# Substitutions in a minibinder designed against prolyl tripeptidyl peptidase

The target was a bacterial prolyl tripeptidyl peptidase, possibly represented by a single domain. Its binding site comprised two helical stretches, rich in aromatic and aliphatic side chains, and the neighbouring loops.

Target sequence: MVWGKYYGPRHPEPGRKYPVVMFVHGAGYLQNVDAYYPAYFREQMFHNLLVSQGYLVLDLDYRASEGYGRDWRTAIYRRMGHPELEDYLDGIDWLVEQHQGDHERVGIYGGSYGGFMSFMAMFRAPEAFKAGAALRPVTDWTSYNHDYTANILNTPDIDPEAYRRSSPIEYADGLQGHLLIAHGMIDNNVMYQDSVRLAQRLIELRKDHWELASYPLERHAFVHPEAWYDEYRRIHQLFERTLK

Starting binder, 93 residues: MNEEFLKEMRKFKKLAKKFYFAIEDFVYDGADEEDKKELKKLMKKLEKQVEKIRKVVEAGEFSPDDEEWKAKDEAFEIFAIMRLKFDIAIDNN

Predicted structure:
Amino acid sequence: MVWGKYYGPRHPEPGRKYPVVMFVHGAGYLQNVDAYYPAYFREQMFHNLLVSQGYLVLDLDYRASEGYGRDWRTAIYRRMGHPELEDYLDGIDWLVEQHQGDHERVGIYGGSYGGFMSFMAMFRAPEAFKAGAALRPVTDWTSYNHDYTANILNTPDIDPEAYRRSSPIEYADGLQGHLLIAHGMIDNNVMYQDSVRLAQRLIELRKDHWELASYPLERHAFVHPEAWYDEYRRIHQLFERTLK
Amino acid sequence: MNEEFLKEMRKFKKLAKKFYFAIEDFVYDGADEEDKKELKKLMKKLEKQVEKIRKVVEAGEFSPDDEEWKAKDEAFEIFAIMRLKFDIAIDNN
């Protein structure tokens, strides 16, 4: 059983089907939102905006923290993104069955690990996800923080197949929906050049309906309110034009 | 954590909470010109408070690894979402 936080209309209209947005938070995201704001205050405002515009929103709870993530880490061992995608597909089914969700109008978005998962959803389950926004995303685990990645995938020399299986760039040919990639150009955690490499791959594959929004002065966590505004506005506009 | 920073962040949190409830009422319960006026007033106060926080962080010479820097990034994200919701709500009413 997967736990999640559901956002929906206070008074659903009988018979109406609603477009769905799946939110995917980053692996360490909740641990860093403590003394100043509850995490729900940030995404709750955006999710409430989406609900006011006629969306259902689901934020599935997965155990990403190191202290409580042992079962989750075991599940993703050598196959990052595979069990999580299954959980999001189950979440869509639940919304369709229980909350008037429209399985033809599903979007997904998230940052960092959530950006990685947005790619995995859009590339590996294109029939289920019509639009996705991948924010500061991991595209290729061979290019990321070796200490973090090695705990889950070993090294590329020892287990090259685990890296291939877990890296979104290897599945880019599967893209059929509408994709926004957003990345800060001075990100020192997930390198901007990884999004550039993915964009080049999409060009070679002759894929349509994707875009890369570049933020020249932004790090992994954006530092300027104007950049945050531009990013959230692009996410909102993507869903409005593709799911409405 | 720096005392001046905490003081300005507490002010931001109070304004953000007021705005959160005001815009929820505006969006879900309908709005009149007085409601628009109150939201515009709150947004101006939030803009000023964001600028105060930016100045405190700059004056404190914090770096990206400091808790103050990370907390202001989160506040700026929250403000951006509130601003977006504000802009959409005003355009829709």

The binder met the site mainly through its third helix, supported by its first. All structures and effects were computed by comparing predicted interfaces, and none was measured. Each step modified the incumbent, the best design up to that point.

## Step 1: Lys13Arg/Phe76Glu/Leu84Glu

Binder Lys13 lay against target Tyr36 and Tyr37, hydrogen-bonding to the Tyr36 backbone. In helix 3, Phe76 rested on target Pro225, and Leu84 sat among Leu49, Tyr229, Tyr232 and Arg233. The variant came out far behind in the prediction and could not be placed reliably. Burying carboxylates at two nonpolar contacts was a plausible cause, although no substitution was isolated.

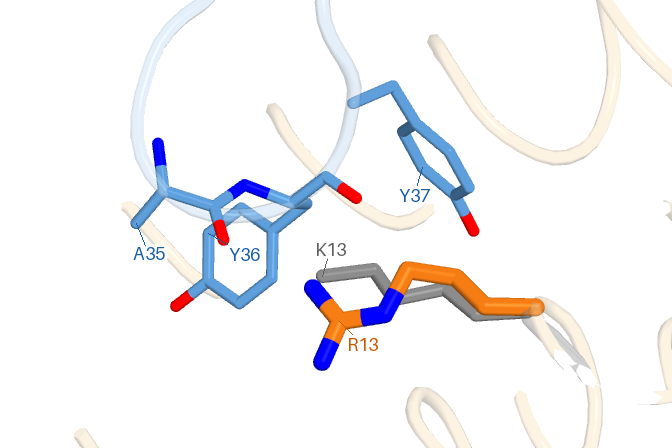
Lys13Arg superimposed on the earlier pose near target Tyr36 and Tyr37, with the old side chain gray, the new one orange and target residues blue. Dashes in these pictures mark polar contacts in a single prediction; the text follows the consensus of the predictions, so the two can differ.

## Step 2: Glu24Arg

Glu24, in binder helix 1, only grazed target Arg10 and Asn48. Reversing its charge was predicted to be neutral. Arginine found no lasting partner, suggesting that this position contributed little.

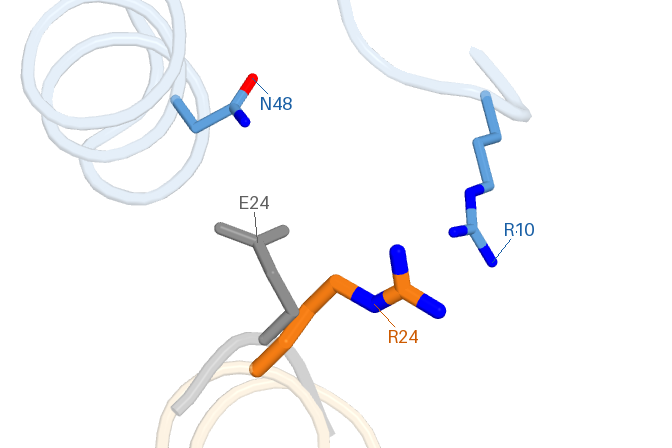
Glu24Arg beside target Arg10 and Asn48.

## Step 3: Phe79Leu

Phe79, in binder helix 3, packed against target Pro225. Predicted binding was weaker with leucine. The smaller side chain scarcely reached the proline, and a new contact between binder Phe76 and target Val223 did not compensate. Aromatic faces pack well against proline rings, which probably favored phenylalanine.

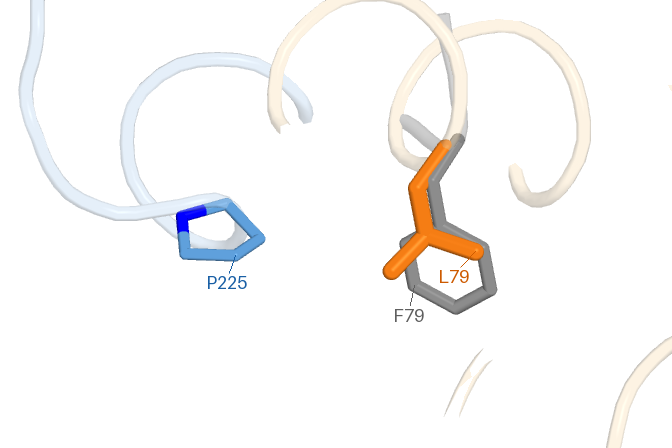
Phe79Leu beside target Pro225.

## Step 4: Tyr28Leu

Tyr28, in binder helix 1, leaned on target Arg10. Leucine came out level in the prediction. It made only marginal contact with the arginine, so the aromatic packing appeared dispensable.

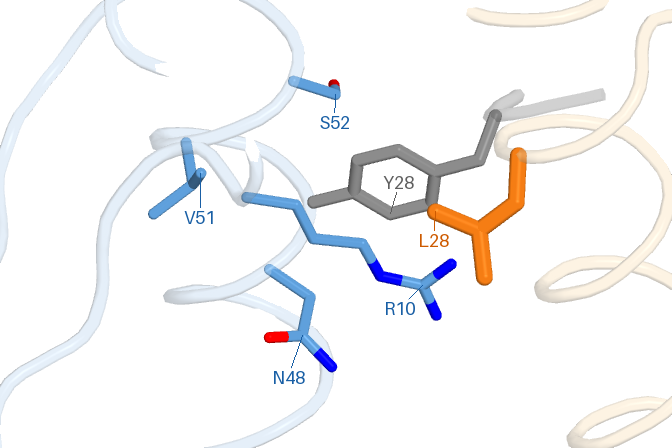
Tyr28Leu near target Arg10, Asn48 and Ser52.

## Step 5: Glu24Leu/Glu77Trp/Ile88Trp

Binder Glu24 was peripheral, whereas Glu77 in helix 3 formed a salt bridge with target Arg42, hydrogen-bonded to Tyr232 and packed against Trp228. Ile88 touched target Leu49 and His236. The combination was predicted to be strongly deleterious. Leu24 made no steady contact, and Trp88 additionally reached target Gln53. Trp77 kept the packing but lost both polar bonds, a likely cost, though crowding by either tryptophan could have contributed.

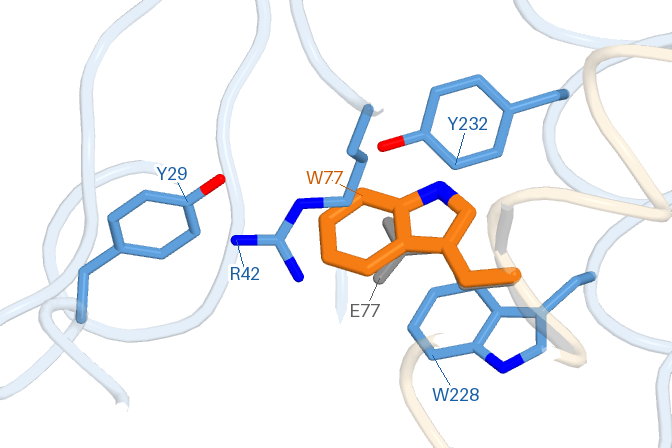
Glu77Trp among target Arg42, Trp228 and Tyr232.

## Step 6: Ile81Thr

Ile81, in binder helix 3, contacted target Arg42, Met45, Phe46 and Tyr232. The threonine variant was a better predicted binder and became the incumbent. Thr81 retained only Phe46 and Tyr232, but binder Leu84 now reached Phe46 and Asp73 gained a backbone hydrogen bond to target Trp228. The smaller branched side chain may have let the helix settle more closely.

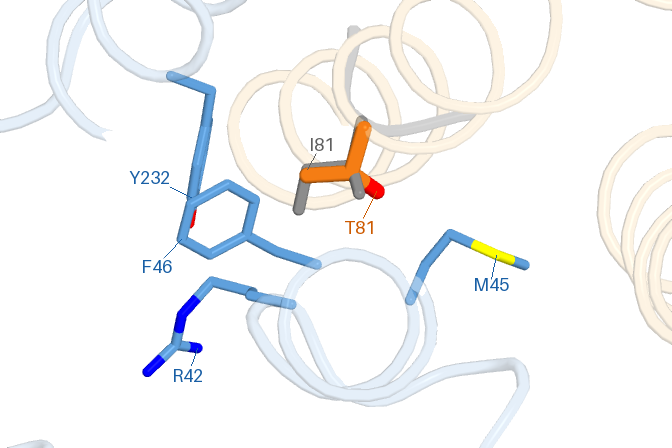
Ile81Thr among target Arg42, Met45, Phe46 and Tyr232.

## Step 7: Phe76Met/Glu77Leu/Thr81Met

Binder Phe76 covered target Pro225, Glu77 bonded to Arg42 and Tyr232, and Thr81 touched Phe46 and Tyr232. Predicted binding was much weaker after their replacement. Met76 still met Pro225, but Leu77 offered only packing, and Met81 lay against Met45, Trp228 and Tyr232. Binder Asp73 also lost its bond to Trp228. Missing polar bonds and added length at position 81 were both possible explanations.

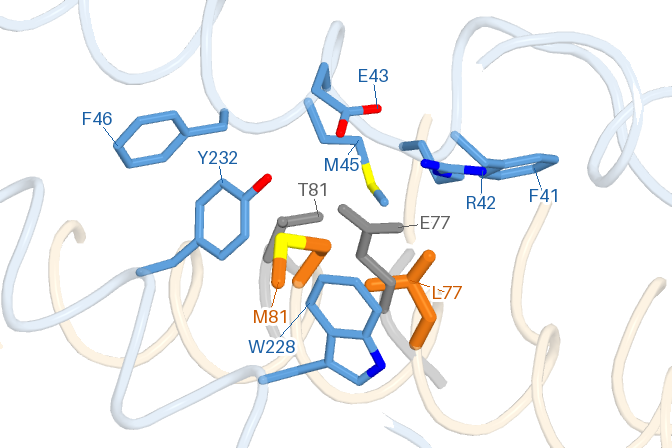
Thr81Met and Glu77Leu near target Arg42, Met45, Phe46, Trp228 and Tyr232.

## Step 8: Glu47Arg

Glu47, in binder helix 2, had no persistent target contact. Arginine left predicted binding essentially unchanged. It too stayed clear of the target, and the disappearance of a salt bridge between binder Arg54 and target Glu226 carried no evident net cost.

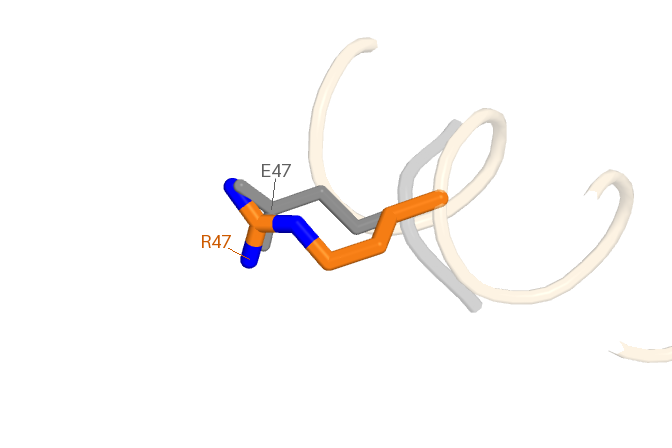
Glu47Arg, with no target residue near enough to be drawn.

## Step 9: Lys13Arg/Pro64Leu/Ala80Gln

Binder Lys13 touched target Tyr37, the loop residue Pro64 met Arg219, and Ala80 in helix 3 fitted against Trp228 and Tyr229. This variant was a far poorer predicted binder, with no dependable binding geometry. Glutamine may have been too large for the alanine's space, but altered loop geometry or Arg13 could not be excluded.

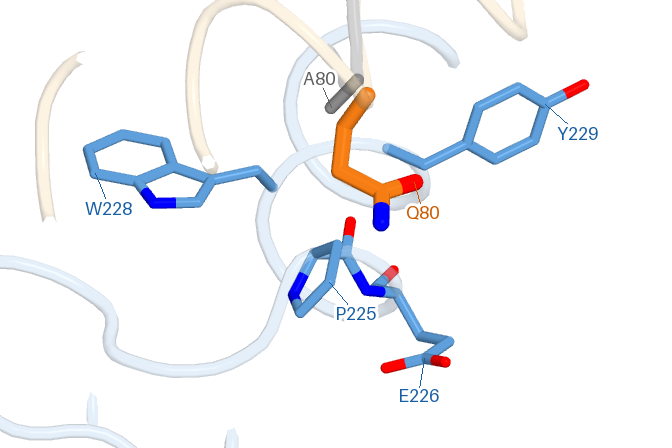
Ala80Gln superimposed on the earlier pose near target Pro225, Trp228 and Tyr229.

## Step 10: Lys13Gln/Tyr28Asp/Lys85Tyr

Binder Lys13 contacted target Tyr37, Tyr28 lay on Arg10 and Ser52, and Lys85 in helix 3 touched Leu49. Together the substitutions were predicted to be neutral and were not retained. Gln13 hydrogen-bonded to the Tyr36 backbone, Asp28 stayed against Arg10, and Tyr85 spread across Met45, Asn48 and Leu49. These gains may have been offset by the loss of binder Tyr20's hydrogen bond to Asn48.

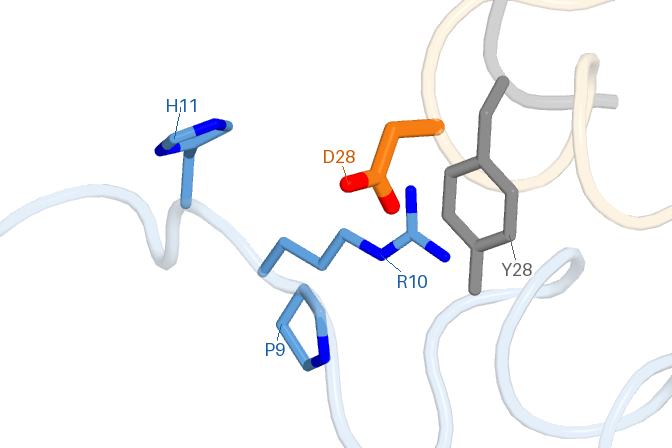
Tyr28Asp near target Arg10, with the old binder superimposed on the new pose.

## Step 11: Glu77Gln

Binder Glu77 paired with target Arg42 and hydrogen-bonded to Tyr232, but also lay near the like-charged Glu43. The amide was expected neither to help nor to hurt. Gln77 hydrogen-bonded to all three residues and still packed against Trp228. Relief of repulsion may have balanced the lost salt bridge, implying that hydrogen bonding mattered more than charge.

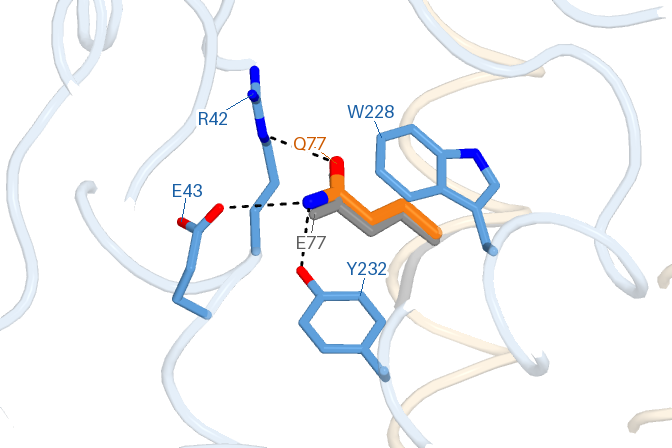
Glu77Gln among target Arg42, Glu43, Trp228 and Tyr232.

## Step 12: Lys14Ile/Glu77Trp/Leu84Glu

Lys14, in binder helix 1, had no regular partner. Glu77 bonded to target Arg42 and Tyr232, while Leu84 nestled among Phe46, Leu49, Tyr229, Tyr232 and Arg233. The variant fell far behind in the prediction, and its placement was uncertain. Trp77 and Glu84 had each appeared in an earlier poor combination, making lost hydrogen bonds and a buried charge the likelier causes.

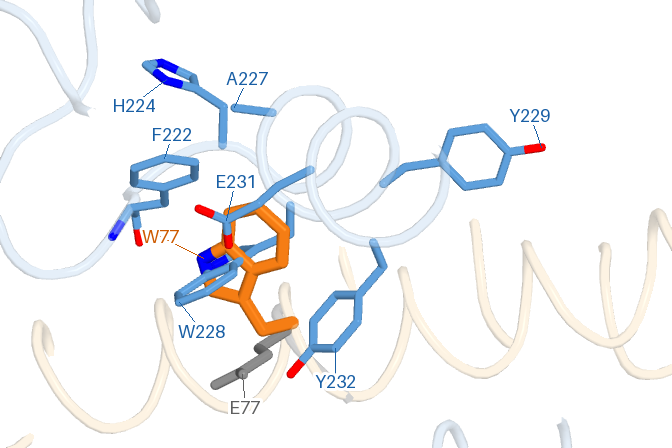
Glu77Trp superimposed on the earlier pose near target Trp228, Tyr229 and Tyr232.

## Step 13: Lys17Val

Lys17, in binder helix 1, did not engage the target consistently. Valine was predicted to be neutral. It brushed target Tyr37 and Phe41, and binder Ala16 also met Phe41, but these contacts were apparently too slight to matter.

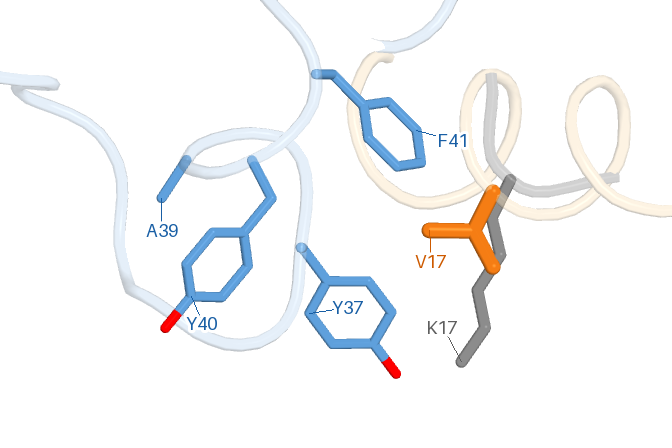
Lys17Val near target Tyr37 and Phe41.

## Step 14: Trp69Glu/Asp73Ser/Glu74Asp

In binder helix 3, Trp69 and Asp73 packed against target Val223, Asp73 made a backbone hydrogen bond to Trp228, and Glu74 paired with Arg42. The variant came out ahead in the prediction and replaced the incumbent. Glu69 made no steady contact, while Ser73 kept the Trp228 bond and added one to the backbone of target Phe222. Asp74 preserved the salt bridge and also touched Tyr37, and binder Phe76 reached target His224. Shorter side chains may have allowed a closer fit, although their individual contributions were unresolved.

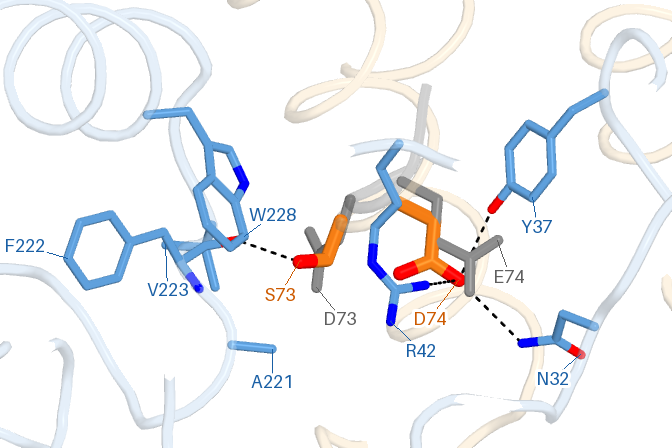
Glu74Asp and Asp73Ser near target Tyr37, Arg42, Phe222 and Trp228.

## Step 15: Tyr28Asp

Binder Tyr28 rested on target Arg10 and Ser52. Aspartate, introduced alone, gave similar predicted binding. It formed a salt bridge with Arg10, which perhaps repaid only the lost packing, consistent with the earlier tolerance at this position.

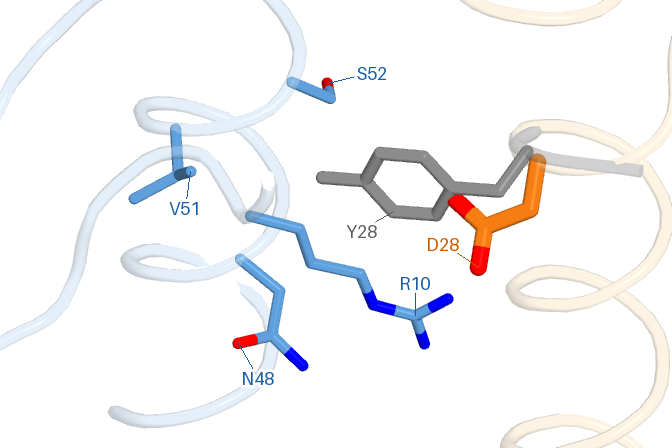
Tyr28Asp near target Arg10 and Ser52.

## Step 16: Lys13Thr

Binder Lys13 extended across target Tyr36, Tyr37 and Pro38. Threonine came out about even in the prediction. It touched only Pro38, suggesting that lysine's contacts with the tyrosines were not essential.

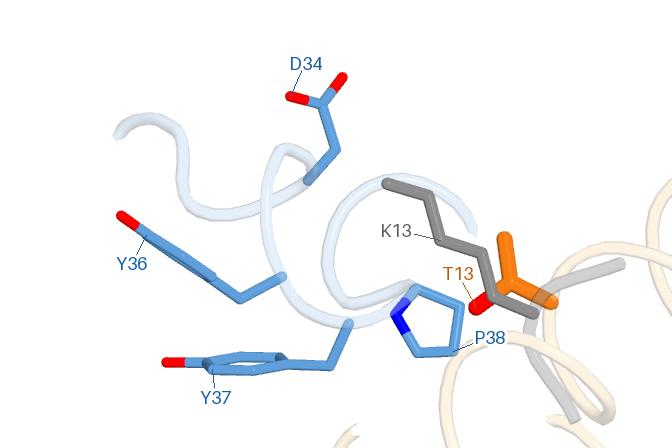
Lys13Thr beside target Tyr36, Tyr37 and Pro38.

## Step 17: Val27Ser/Tyr28Gln/Phe76Thr

Val27, in binder helix 1, skimmed target Ser52, Tyr28 contacted Arg10 and Ser52, and Phe76 covered His224 and Pro225. The combination was expected to hurt binding and was discarded. Ser27 and Gln28 largely withdrew from the target, and binder Arg54 lost its contacts with Pro225 and Glu226. Thr76 kept its neighbours and added Trp228, yet the missing aromatic ring was a reasonable suspect because position 28 had tolerated other replacements.

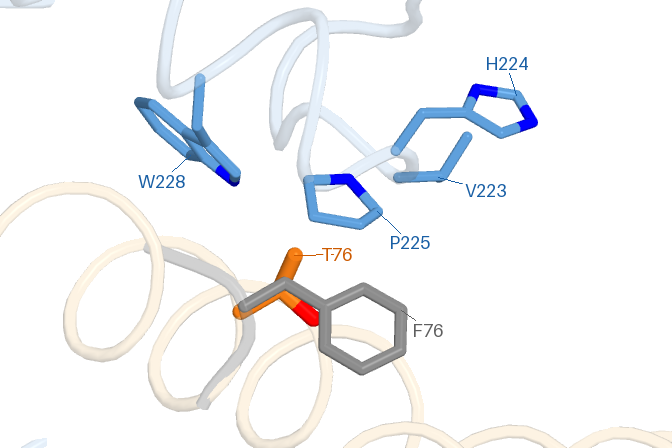
Phe76Thr near target His224, Pro225 and Trp228.

## The resulting design

The best design carried Trp69Glu/Asp73Ser/Glu74Asp/Ile81Thr, all in helix 3. Its predicted binding was stronger than that of the starting design, and its interface was modelled with confidence.

Final sequence: MNEEFLKEMRKFKKLAKKFYFAIEDFVYDGADEEDKKELKKLMKKLEKQVEKIRKVVEAGEFSPDDEEEKAKSDAFEIFATMRLKFDIAIDNN

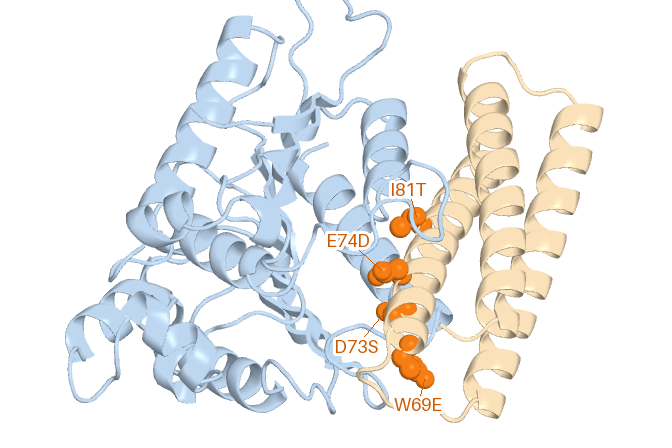
The whole final complex, with the target pale blue, the binder pale orange and side chains differing from the start as orange spheres.

## What the predictions favored

Binder helix 3 carried the interface. The predictions favored phenylalanine at 79 against target Pro225 and, less certainly, at 76. Position 77 suited glutamate or glutamine, both able to hydrogen-bond to target Arg42 and Tyr232. Threonine was preferred to isoleucine at 81, beside target Phe46 and Tyr232. Ser73, bonded to the target's Phe222 backbone, and Asp74, paired with Arg42, were favored as a set with Glu69.

Combined substitutions also argued for keeping a small residue at 80, against target Trp228 and Tyr229, and leucine in the largely hydrophobic cluster around 84. Leucine at 79 was disfavored by itself, whereas tryptophan or leucine at 77, glutamate at 76 or 84, glutamine at 80, methionine at 81 and arginine at 13 were suspect only through their combinations. Single substitutions at binder positions 13, 17, 24, 28 and 47 offered no predicted gain, even when they added a salt bridge.